Scientist: The target is the bacterial crossover junction endodeoxyribonuclease RuvC: MRILGIDPALTITGYGVIDFGKKNLALLEAGIIKTSASHPVPERLDKIYKATEKLIFDTKPDVVVLEKLYAHYRHPTTAYILGQARGVICLACARNKVALAEYAATRVKKAIVGNGLASKLQVQRMILGLLNLKIIPKYTDVTDALALAVAHSYIIRAKI

The starting minibinder is: SAAAANFQLGLTNAADGDDSSLFRLKGKTKEELRELYEKASKKMSPEEREIFKKAYDAYMAEL

Backbone model:
Amino acid sequence: MRILGIDPALTITGYGVIDFGKKNLALLEAGIIKTSASHPVPERLDKIYKATEKLIFDTKPDVVVLEKLYAHYRHPTTAYILGQARGVICLACARNKVALAEYAATRVKKAIVGNGLASKLQVQRMILGLLNLKIIPKYTDVTDALALAVAHSYIIRAKI
Amino acid sequence: SAAAANFQLGLTNAADGDDSSLFRLKGKTKEELRELYEKASKKMSPEEREIFKKAYDAYMAEL
């Protein structure tokens, strides 16, 4: 099973692709989708959509994983912008007929660390260890995206 | 180890001068990958260079 985790944002969107087998997780690719704040929002969203579509085409994931949105941590501008970036990613999934899974942040943390109240840093350290990464990534968005993918693999393994 | 953790996260997504929205190691030639590695390694500590050398060698072997 191949899993594409995506951590959406308008400026820096993180992504991570893993293969999940019976006993092993293998990192295939991870990185960011970058847009410029100096460009119009429609152009930035188009770039996120096209990059997501290229990643889906090139890696052929069985599922894309996103974090669930909740209508509570409010700065309204931040929620609005995140919703726009997330929306074009969902559209790319629909256009390319790839399944979408969503998890609450607390469920991701519980799946990876065993504690739904774990810090982002604790999750990052677990992801580095699980994927045998010897360095800290430049963008935490990458490990956040990988955490979504790894969490999905653990959640579906528990149902088997 | 998964082509040394996929060349340790795509050489830490190092395209500071790249205008593209999506920097990837996939699709680069061996010469392009060598140039990227050599440029990045000049800025590394000895410990980092050892880690990335092993990752680079593993990745290039899988091409």

Colleague: All structures and outcomes here are computed predictions, with no lab measurement behind them.

Scientist: What happens with leucine in place of Gln8 and tyrosine in place of Arg24 in the binder?

Colleague: Predicted affinity is far lower. Gln8, in the first helix, hydrogen-bonds to the backbone of the target's Lys134, while Arg24, in a loop, forms salt bridges with the target's Glu29 and Asp58. Leucine cannot make that side-chain bond and tyrosine lacks the charge. The variant has no reliable pose, and either substitution could be responsible.

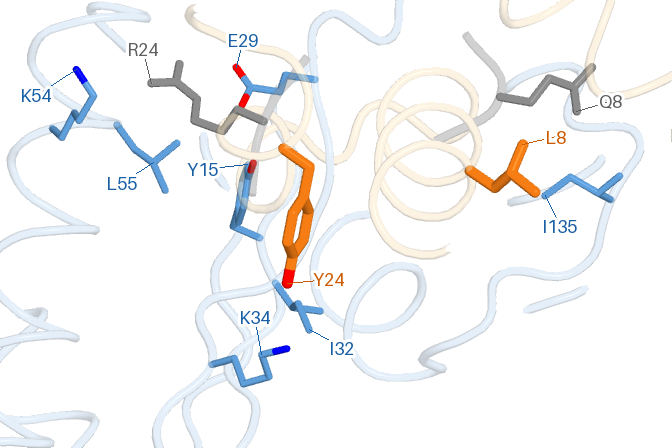
Leu8 and Tyr24 overlaid on the earlier pose near target Glu29 and Ile135, with old side chains gray, new ones orange and target residues blue. Only one of the repeated predictions is pictured each time, with dashes for its possible hydrogen bonds; the discussion ignores those that don't recur across predictions.

Scientist: And phenylalanine in place of Asn6, with aspartate in place of Gln8?

Colleague: Predicted affinity hardly moves. Asn6 hydrogen-bonds to the backbone of target Leu28, whereas Phe6 rests against target Leu133 and Lys134. Asp8 loses the glutamine's bond and sits near the like-charged target Glu29. New contacts from binder Thr12 and Asn13 may compensate.

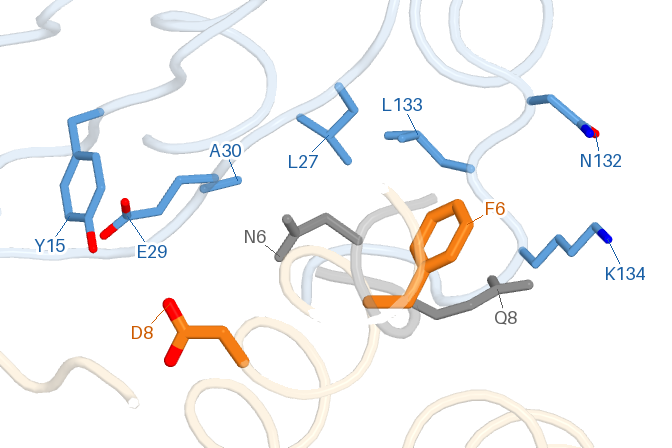
Phe6 and Asp8 with target Glu29, Leu133 and Lys134.

Scientist: What about methionine in place of Arg24?

Colleague: It is predicted to bind worse, with no dependable placement. Methionine could offer nonpolar contact with target Leu55, as arginine does, but cannot pair with the nearby acids. That suggests the charge matters.

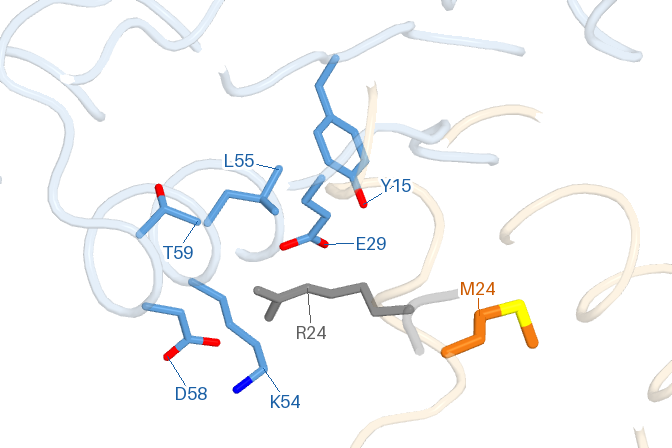
Met24 overlaid on the earlier pose near target Glu29, Leu55 and Asp58.

Scientist: Alanine in place of Asn13, together with tyrosine in place of Arg24?

Colleague: Predicted affinity is much lower, and the pose is uncertain. Alanine cannot reproduce Asn13's hydrogen bond from the first helix to the backbone of target Ala30. Arginine's salt bridges go too, so the costs cannot be separated.

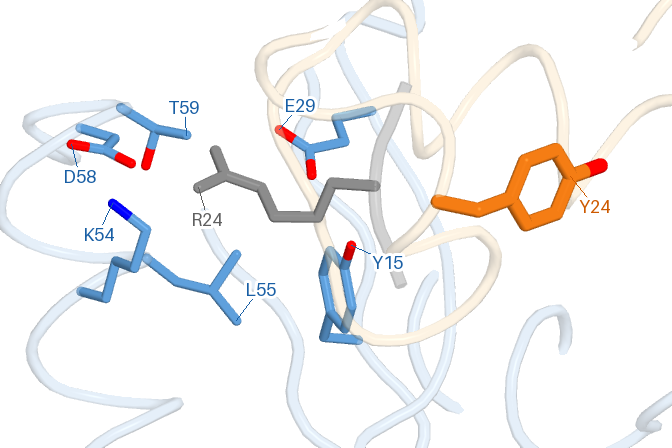
Tyr24 overlaid on the earlier pose near target Glu29 and Asp58.

Scientist: How about arginine in place of Leu9 and glutamine in place of Arg24?

Colleague: The pair is predicted to bind worse, again without a trustworthy pose. Leu9 nestles against the target's Leu133, Pro137 and Val142, a greasy patch that probably suits a charge poorly. Glutamine is polar but neutral, so it cannot restore the salt bridges either.

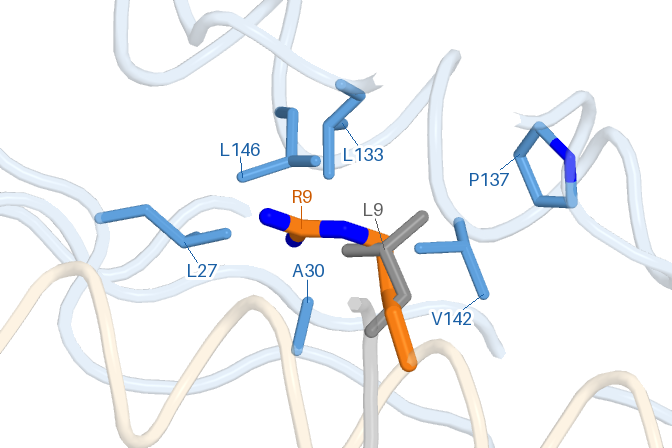
Arg9 overlaid on the earlier pose near target Leu133, Pro137 and Val142.

Scientist: Serine in place of Ala2, plus glutamate in place of Ser21?

Colleague: Predicted affinity is about the same. Ser2 adds a hydrogen bond to the backbone of target Leu27. In the loop, Glu21 keeps the backbone pairing with target Lys34 but trades serine's side-chain bond for a salt bridge to target Lys47. These new polar contacts bring no clear gain, so the starting design remains the running best.

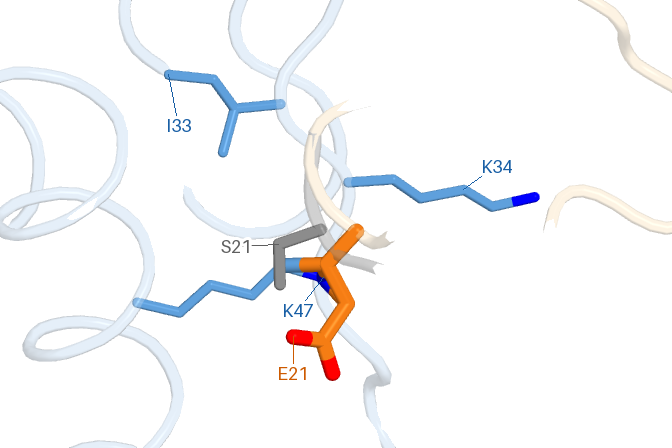
Glu21 with target Lys34 and Lys47.

Scientist: What does valine in place of Ala5 do?

Colleague: It is predicted to bind far better and becomes the running best. From the first helix, Ala5 touches only target Leu133, while valine also reaches Leu27, Glu29 and Ala30. The larger, branched side chain plausibly fills spare room. The pose shifts too, with binder Ser1 pairing with the backbone of target Leu27, and binder Asn6 bonding to that of target Lys134 and Ile135.

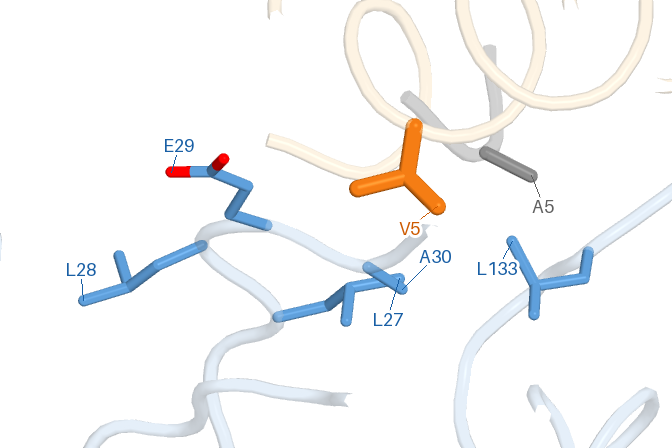
Val5 among target Leu27, Glu29, Ala30 and Leu133, with the old binder overlaid on the new pose.

Scientist: With Val5 kept, what about glutamate in place of both Asn13 and Ser21?

Colleague: Predicted affinity is lower. In the shifted pose, Asn13 hydrogen-bonds to the backbone of target Ile136 and Lys138. Glu13 keeps the Lys138 bond but loses Ile136 and the packing against Pro137. Glu21 loses the backbone pairing with target Lys34 and only grazes Lys47. Either loss could matter.

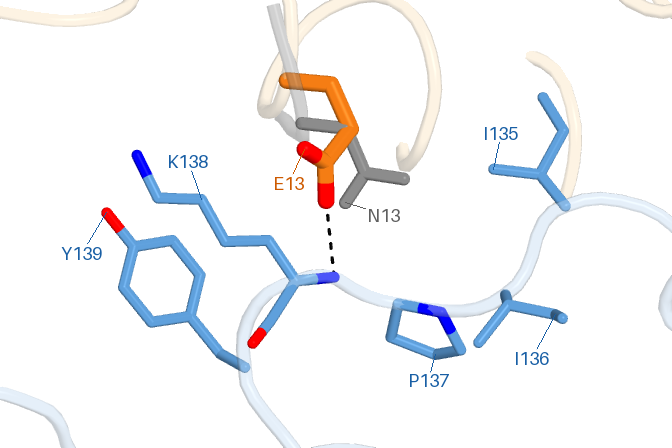
Glu13 beside target Ile136, Pro137 and Lys138.

Scientist: And valine in place of Leu22?

Colleague: There is little change in predicted affinity. This loop leucine lies against target Tyr15 and Ala51, and the shorter valine makes no lasting contact, so that packing seems dispensable.

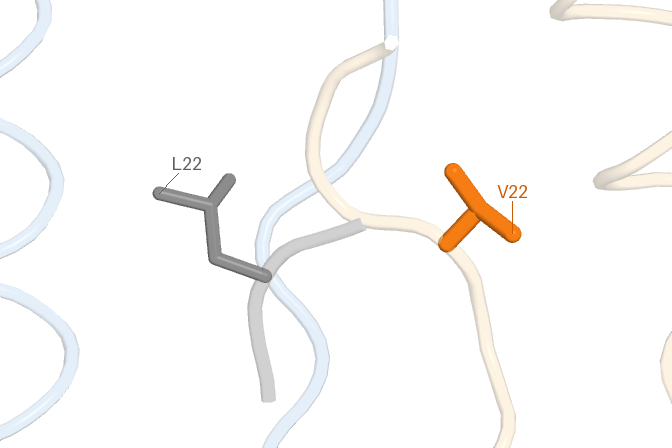
Val22, with the old binder overlaid on the new pose and no target residue close enough to draw.

Scientist: Glycine in place of Ala2, with phenylalanine in place of Ala15?

Colleague: Predicted affinity stays roughly level. Both alanines are peripheral, Ala2 brushing the target around Leu27 and Ala15 brushing its Lys138. Glycine stays marginal, and the phenylalanine ring finds no stable partner.

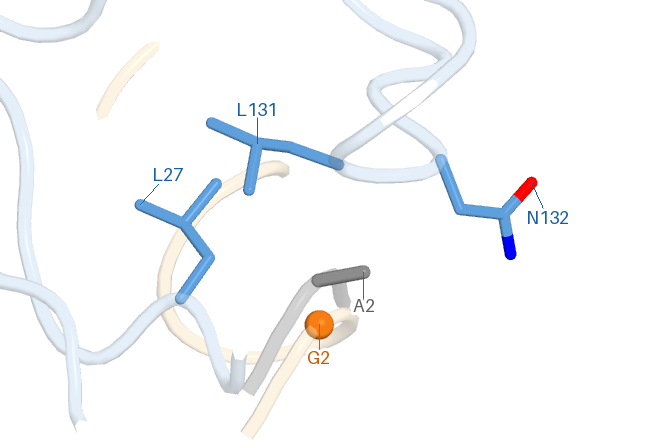
Gly2 near target Leu27, Leu131 and Asn132.

Scientist: What about leucine in place of Phe23?

Colleague: It is predicted to bind about as well. In this pose, either loop side chain only skims target Tyr15 and Ile32, so there seems little to lose.

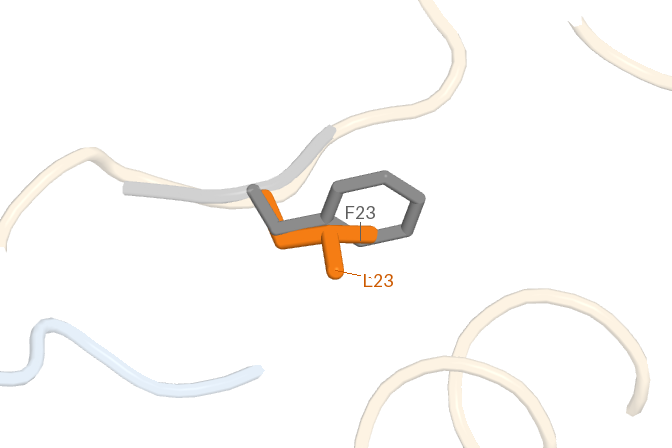
Leu23, with no target residue close enough to draw.

Scientist: Aspartate in place of Asn6, and alanine in place of the binder's Lys54?

Colleague: Predicted affinity is higher, making this the running best. Asp6 keeps the hydrogen bonds to the backbone of target Lys134 and Ile135, drops the one to Asn132, and now packs against Lys134 and Ile135 as well as Leu133. A carboxylate is a good acceptor for backbone NH groups, which may help. Binder position 54, in the third helix, has no persistent target contact before or after, but neither substitution is tested alone.

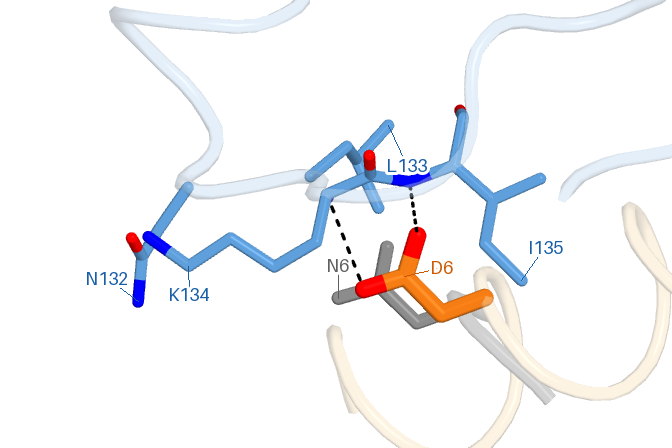
Asp6 beside target Leu133, Lys134 and Ile135.

Scientist: Carrying those forward, what about glutamate in place of Asp18 and tyrosine in place of Phe23?

Colleague: That design is predicted to bind worse. Asp18, in the loop, touches target Ser36 and forms a salt bridge with Lys47; the longer glutamate loses both. In the running best, Phe23 now sits against target Tyr15, Ile33, Ala51 and Leu55, while Tyr23 holds no contact. This round alone cannot divide the blame.

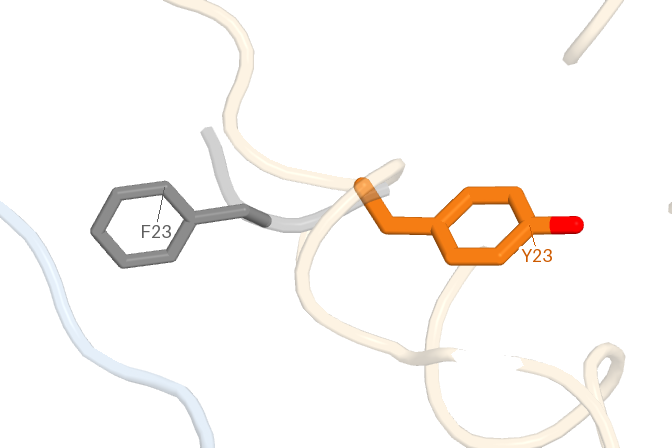
Tyr23, with the old binder overlaid on the new pose and no target residue close enough to draw.

Scientist: Methionine in place of Leu9, with leucine in place of Asn13?

Colleague: Predicted affinity ends up far lower. Met9 still touches target Pro137 and Val142 but loses Ile135. Leu13 has no amide to bond with the backbone of target Ile136 and Lys138. Binder Phe23 also loses contacts, so the disturbance seems to spread beyond the helix, though either substitution could cause it.

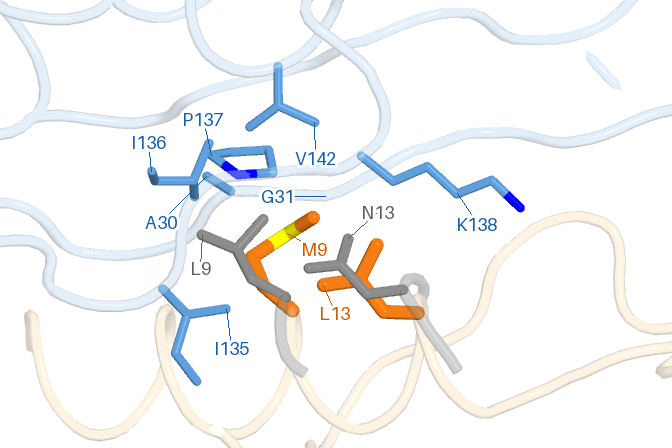
Met9 and Leu13 near target Ile135, Pro137, Lys138 and Val142.

Scientist: And tyrosine in place of Phe23 by itself?

Colleague: Predicted affinity is essentially unchanged. The ring's packing disappears again, while binder Gln8 gains hydrogen bonds to target Tyr15 and Ala30, perhaps compensating. This points to Glu18, alone or in combination with tyrosine, as the cause of the earlier drop.

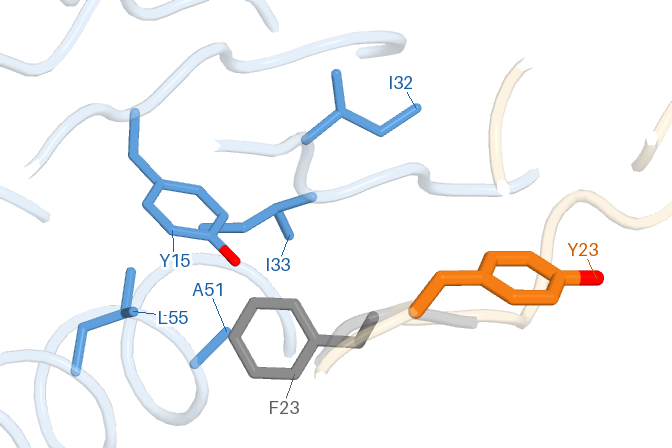
Tyr23 with target Tyr15, Ile33, Ala51 and Leu55.

Scientist: What about lysine in place of Gly17?

Colleague: It is predicted to bind much the same. This loop position hydrogen-bonds to target Lys34 through its backbone, which lysine can do too.

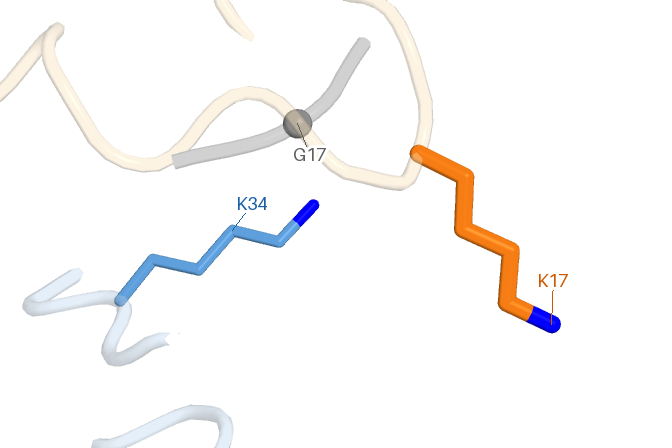
Lys17 near target Lys34, with the old binder overlaid on the new pose.

Scientist: Which design is best overall?

Colleague: The one carrying Val5, Asp6 and Ala54, which has a confidently modelled interface and is predicted to bind far better than the start: SAAAVDFQLGLTNAADGDDSSLFRLKGKTKEELRELYEKASKKMSPEEREIFKAAYDAYMAEL

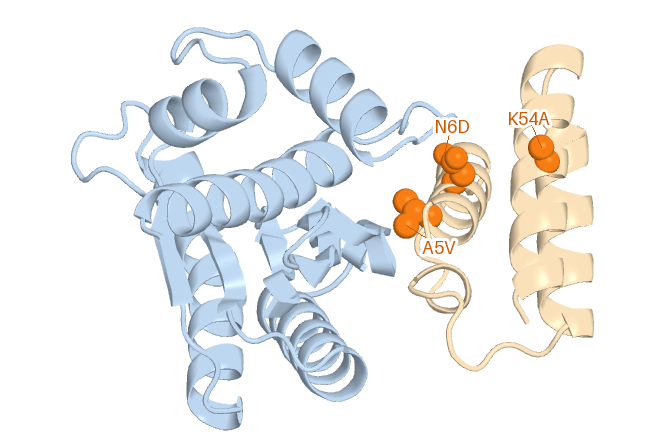
The final complex, with the target pale blue, the binder pale orange and the side chains that differ from the start as orange spheres.

Scientist: So what does this target want from a binder?

Colleague: The predictions favor a closely fitted first helix. Valine at binder position 5, between target Leu27, Ala30 and Leu133, is the clearest gain. On evidence from paired substitutions, they also favor leucine at 9 against the target's nonpolar patch, and short polar side chains, Asp6 and Asn13, against the target backbone from Lys134 to Lys138.

In the binder's loop, they favor arginine at 24 for target Glu29 and Asp58, and probably aspartate at 18 for target Lys47. Binder positions 2, 15, 17, 22 and 23 tolerate the substitutions tried. The main thing to avoid is a neutral residue at 24. Lengthening Asp18 or replacing Leu9 or Asn13 also looks risky, although those substitutions only appear alongside others.